Interviewer: The target is FlgC, a flagellar basal-body rod protein from Verrucomicrobiota: MVEILSGIRTTASALTAERTRLDVIAENIANAQTTRGPDGGPYRRRVVVFETVLQNAVGRAGPGEAPAAVRVARIQTDPRPLLLVYRPGHPDADANGMVAMPNINVHEEMADLIAASRAYEANLAVVKNARAMAMQTLAIGKR

The starting binder is a nanobody, numbered sequentially along its chain: QVQLVESGGGLVQPGRSLRLSCAASGYTFRIILMAWYRQAPGKQRELVASIIMHGSSNYADSVKGRFTISRDNGKNTVYLQMNSLKPEDTAVYYCNVFSTDYWGQGTQVTVSS

How does it sit?

Designer: It lies against the target's helices. The binder's Ile32, Leu33, Leu47, Ile52 and Phe98 cover a largely nonpolar surface including the target's Leu22, Ala26, Ile29, Ala30, Met110, Leu113 and Ile114. Binder Arg30 forms a salt bridge with target Glu121. All structures and binding outcomes here are computed, and none has been measured.

Interviewer: Call the running best the template. Assume F29S and F98M go in. Is binding predicted to drop?

Designer: No, it's predicted to rise, and this variant becomes the template. In CDR3, Phe98 rests on the target's Ile29, Ala30 and Met110, whereas Met98 meets Met110 and Leu113, which binder Leu33 releases. Flexible methionine may fit better there. Position 29 in CDR1 has no lasting contact either way, but the two swaps share the credit.

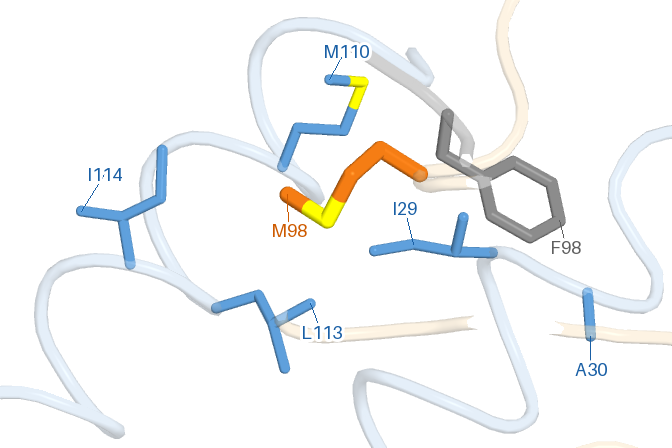
F98M beside target Ile29, Ala30, Met110, Leu113 and Ile114, with the old side chain gray, the new one orange and target residues blue. In every panel, a dashed line is a polar contact in that particular model; the discussion ignores those that don't recur across predictions.

Interviewer: Is S99G worth it?

Designer: Probably, yes. A gain is predicted, so it joins the template. Ser99 in CDR3 leans on target Ile29 and hydrogen-bonds to its backbone, while glycine only grazes Ile29 and Val106. Losing contacts doesn't explain a gain, though glycine might let the loop settle more comfortably.

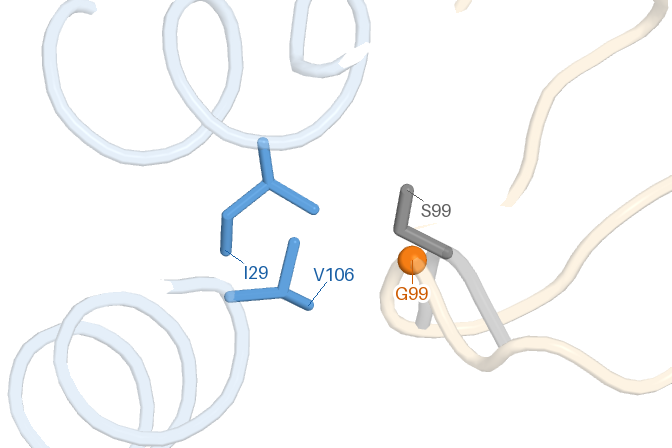
S99G with target Ile29 and Val106.

Interviewer: Good or bad for binding: N58D?

Designer: Very bad, by the prediction, so the template stays. Asn58 in CDR2 just brushes target Glu27. Aspartate puts a negative charge beside that acid, so repulsion is the likely cause. Binder Ser56 also loses its hydrogen bond to target Arg19.

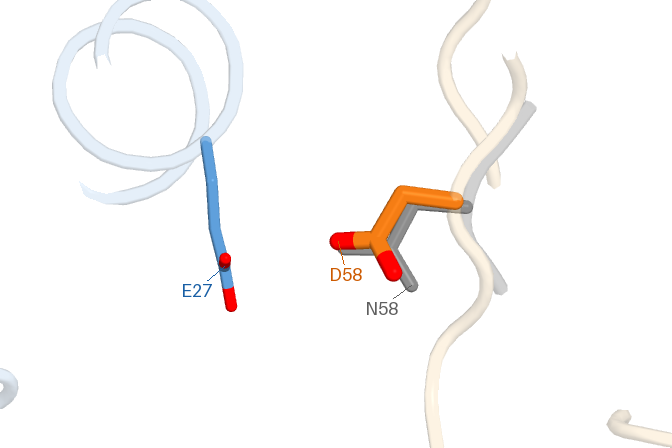
N58D with target Glu27.

Interviewer: If L33W and N58F were the only differences, would binding remain the same?

Designer: No, it's expected to fall sharply, and neither is kept. Leu33 in CDR1 normally nestles against target Ala26 and Ile29, and Asn58 sits near Glu27. Two large rings may crowd that helix, but the variant has no reliable modelled placement to show it.

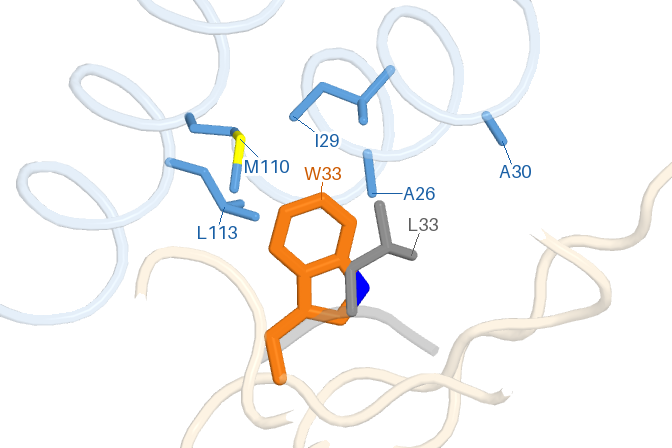
L33W with target Ala26, Ile29, Ala30, Met110 and Leu113.

Interviewer: Does the version with I31P and H54T improve on the template?

Designer: No, predicted binding declines steeply, and we leave both out. Ile31 in CDR1 has no stable contact, while His54 in CDR2 lies against target Tyr120 and Glu121 and makes a backbone hydrogen bond with Arg19. The new binding position is uncertain, so I can't separate their effects.

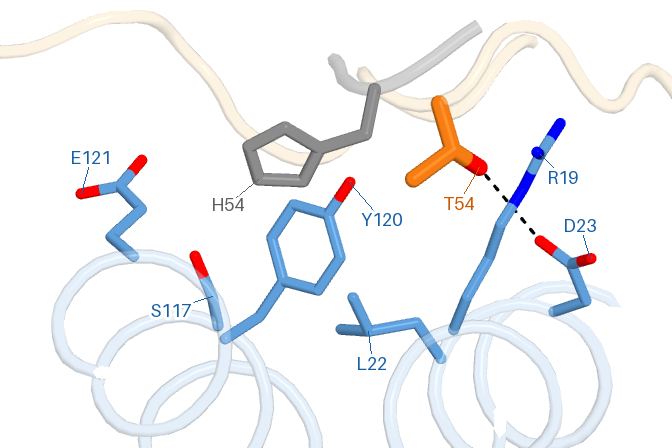
H54T with target Arg19, Leu22, Asp23, Ser117, Tyr120 and Glu121.

Interviewer: What's the verdict on I31P with M53Y?

Designer: Unfavorable: much weaker predicted binding, so the template holds. Met53 in CDR2 hardly reaches target Glu121, whereas tyrosine hydrogen-bonds to Ser117 and presses against Tyr120 and Glu121. Those additions don't explain the loss. Pro31 makes no lasting contact but appears in both of these variants, so I suspect it distorts CDR1.

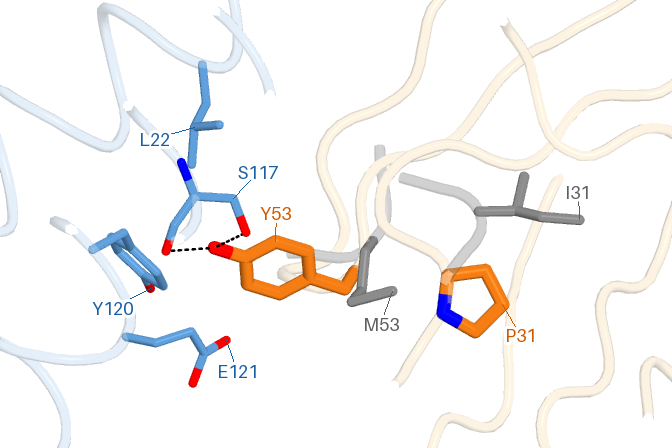
M53Y and I31P with target Leu22, Ser117, Tyr120 and Glu121.

Interviewer: Assume we introduce L33I and S56A. Is binding predicted to drop?

Designer: Yes, heavily, and both are set aside. Alanine lacks the hydroxyl with which Ser56 in CDR2 bonds to target Arg19 and Asp23. Isoleucine branches closer to the backbone than leucine and may fit Ala26 and Ile29 poorly. Without a dependable pose, either remains a guess.

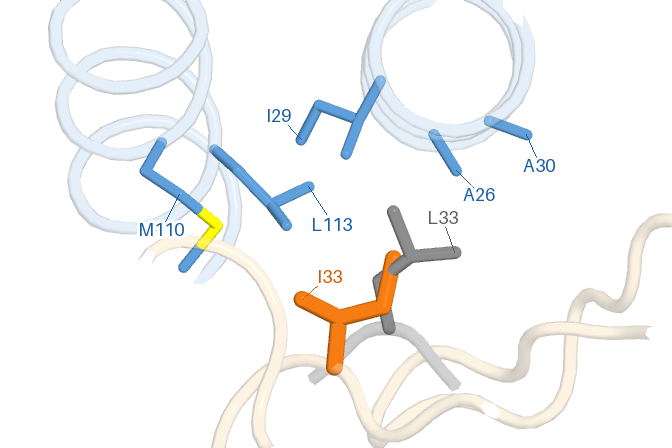
L33I with target Ala26, Ile29, Ala30, Met110 and Leu113.

Interviewer: How about H54T with N58K? Worth it?

Designer: Probably, yes. Predicted binding improves, and this is the new template. Thr54 keeps only target Tyr120 among histidine's partners, but binder Met53 now lies against Ser117 and Glu121, and Ile52 gains Asp23. Ser56 loses its bond to Arg19. Lys58 only skims Glu27, although its positive charge plausibly suits that acid. Neither swap is isolated, but threonine's acceptance here adds to my suspicion of Pro31.

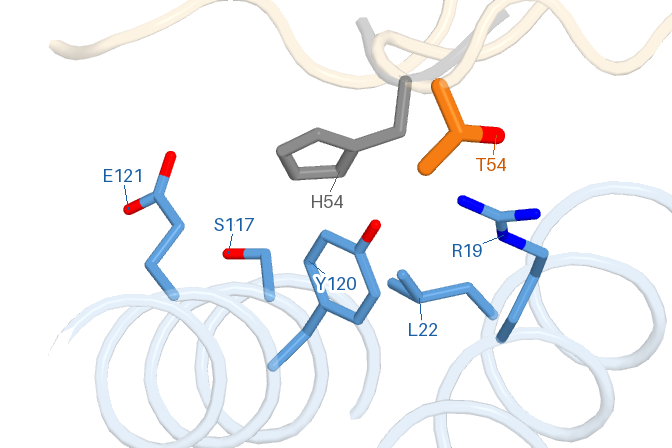
H54T with target Arg19, Leu22, Ser117, Tyr120 and Glu121.

Interviewer: R30G plus G99Y: good or bad?

Designer: Bad, with a large predicted loss, so neither stays. Gly30 gives up the salt bridge to target Glu121. Tyr99 reaches Met110 and Ile114, while binder Met98 trades Leu113 for Ile29, and framework Gln44 leaves the target's loop at His90 and Pro91. The missing charge, the added bulk or both could be responsible.

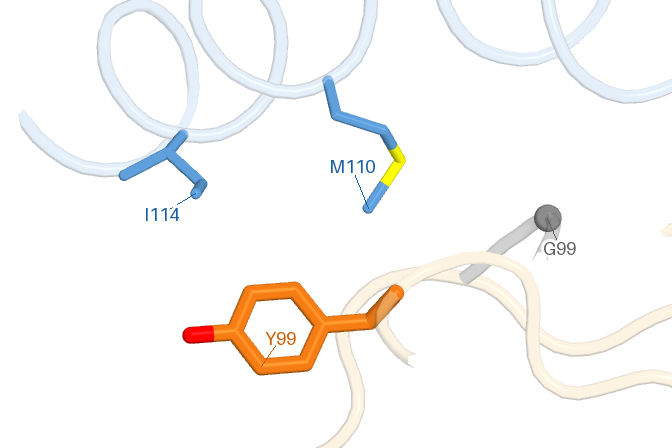
G99Y with target Met110 and Ile114, the old binder laid onto the new pose.

Interviewer: With just L33P and T54S, would binding stay the same?

Designer: No, it's predicted to decrease greatly, and the template is unchanged. Proline restricts the backbone and lacks leucine's reach toward target Ala26 and Ile29. Serine removes a methyl group beside Tyr120. Both could loosen the fit, but no trustworthy pose emerges.

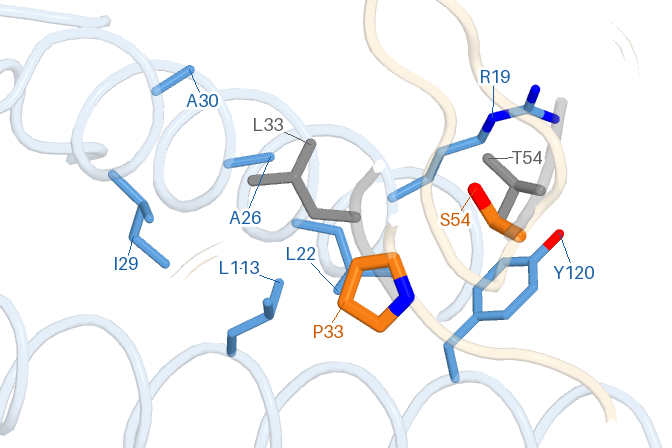
L33P and T54S with target Arg19, Leu22, Ala26, Ile29, Ala30, Leu113 and Tyr120.

Interviewer: Does the S29F version bind better than the template?

Designer: No, its computed binding is far weaker, so Ser29 remains. Neither residue holds a contact with the target, yet the interface changes. Binder Tyr37 loses its hydrogen bond to the backbone of target Ala30, and Gln44 leaves His90 and Pro91. Binder Lys58 gains a salt bridge to Glu27, Thr54 a backbone bond with Arg19, and Met98 contact with Ala30, evidently without compensating. I infer that position 29 acts indirectly, perhaps through CDR1's shape.

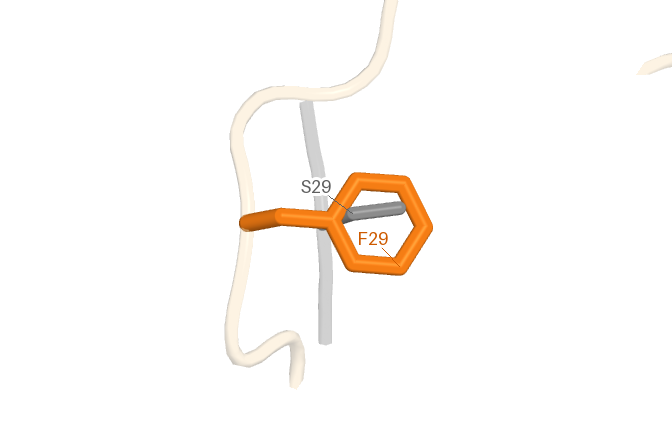
S29F, with no target residue close enough to be drawn.

Interviewer: And the verdict on I52L with M53K?

Designer: Indifferent: no real change is predicted, so we keep the template. Leu52 in CDR2 retains target Leu22 and Asp23 and adds Ala26. Lys53 exchanges methionine's packing against Ser117 and Glu121 for a salt bridge to Glu121. That may be an even trade.

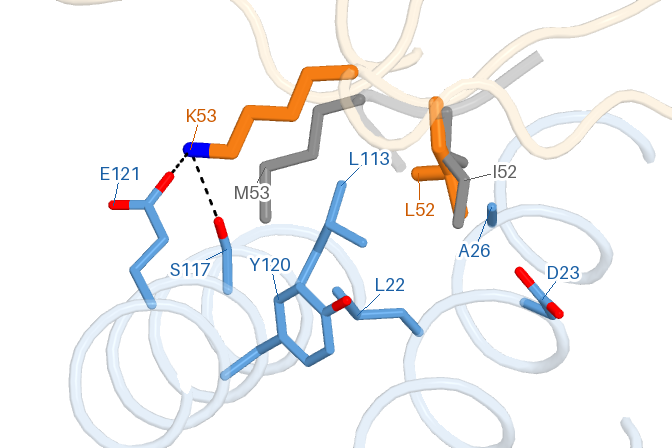
I52L and M53K with target Leu22, Asp23, Ala26, Leu113, Ser117, Tyr120 and Glu121.

Interviewer: Suppose R30S and S56F go in. Is a drop predicted?

Designer: Yes, a large one, and neither is adopted. Ser30 loses the bridge to target Glu121, and Phe56 replaces a hydrogen bond to Asp23 with packing against Arg19, Leu22 and Tyr120. The binder shifts: its Ile52 gains Leu113 and Lys58 pairs with Glu27, but Ile32 leaves Ser117 and Gln44 leaves the loop. The lost polar links may help hold it in register.

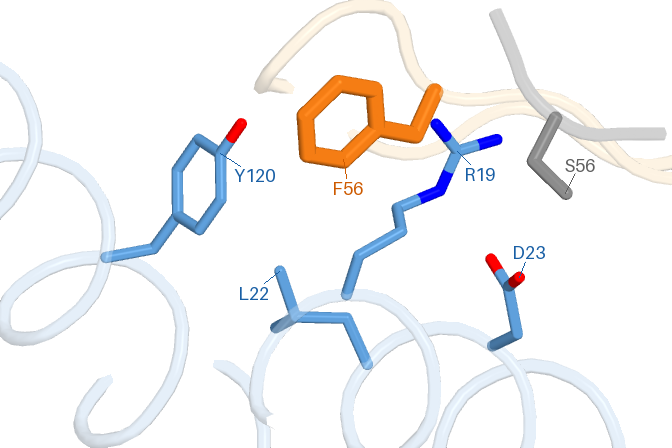
S56F with target Arg19, Leu22, Asp23 and Tyr120.

Interviewer: Is L33W with M53G worthwhile?

Designer: Probably not. Predicted binding falls a long way, so the template stands. Trp33 adds target Ala30, Met110 and Leu113 to leucine's contacts, but Gly53 abandons Ser117 and Glu121, and binder Ile52 loses Asp23. Both Trp33 variants fare poorly, hinting at excess bulk, though each carries another swap.

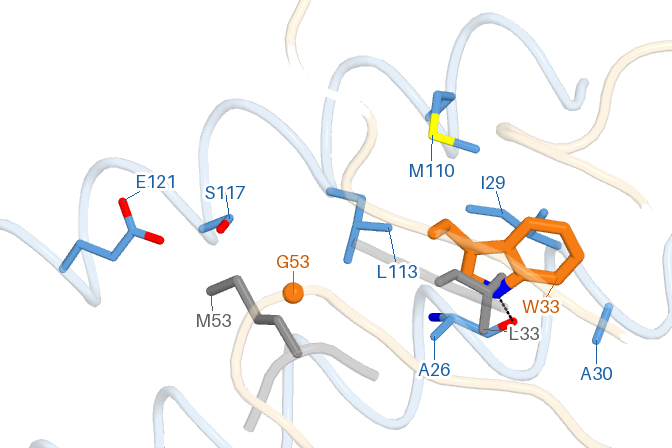
L33W and M53G with target Ala26, Ile29, Ala30, Met110, Leu113, Ser117 and Glu121.

Interviewer: Good or bad: M53F with S57A?

Designer: Neither. Binding is predicted to stay level, and the template is retained. Phe53 adds target Leu22 and Tyr120 to methionine's partners, while binder Ile52 loses Asp23. Position 57 in CDR2 stays out of steady contact. A ring seems acceptable at 53, without evident benefit.

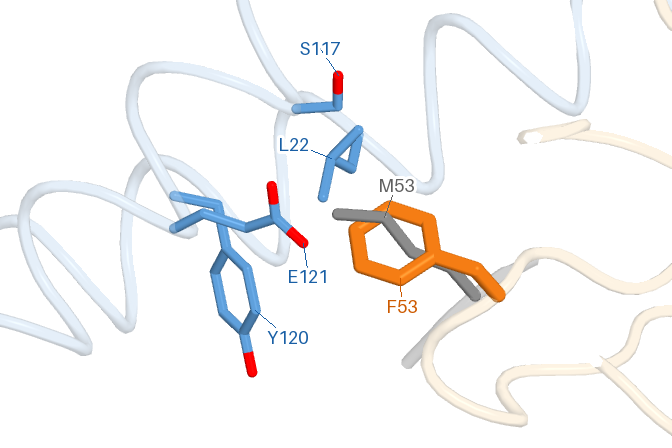
M53F with target Leu22, Ser117, Tyr120 and Glu121.

Interviewer: Which design is best overall?

Designer: The one carrying F29S, H54T, N58K, F98M and S99G, which has a confidently modelled interface and far better predicted binding than the start: QVQLVESGGGLVQPGRSLRLSCAASGYTSRIILMAWYRQAPGKQRELVASIIMTGSSKYADSVKGRFTISRDNGKNTVYLQMNSLKPEDTAVYYCNVMGTDYWGQGTQVTVSS

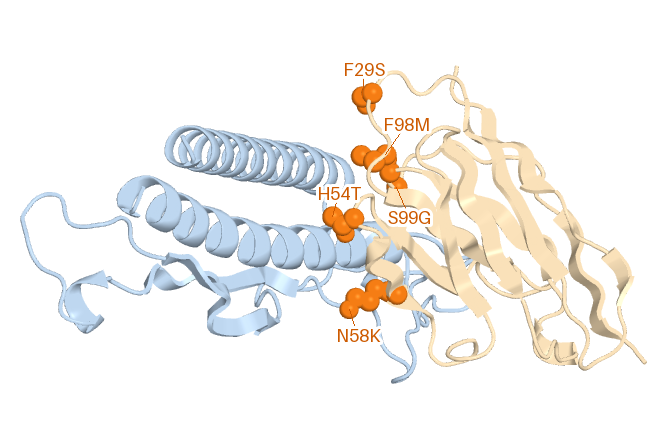
The final complex, with the target pale blue, the binder pale orange and side chains that differ from the start as orange spheres.

Interviewer: So what does this target want from a binder?

Designer: The predictions favor medium-sized nonpolar side chains against its helices: binder Ile32 on Leu113 and Ile114, Leu33 on Ala26 and Ile29, Leu47 on Ala30, Ile52 on Leu22, and Met98 on Met110 and Leu113. Around them, they favor Arg30 paired with target Glu121, Ser56 bonded to Asp23, Thr54 against Tyr120, and framework Tyr37 and Gln44 holding Ala30's backbone and the His90 loop.

On the binder, position 53 appears to accept methionine, lysine or phenylalanine, 58 does well with lysine, and 29 and 99 prefer serine and glycine. The clearest things to avoid are aspartate at 58 and phenylalanine at 29. Proline at 31 and replacements for Arg30, Leu33 or Ser56 also look risky, though that evidence comes only from paired swaps.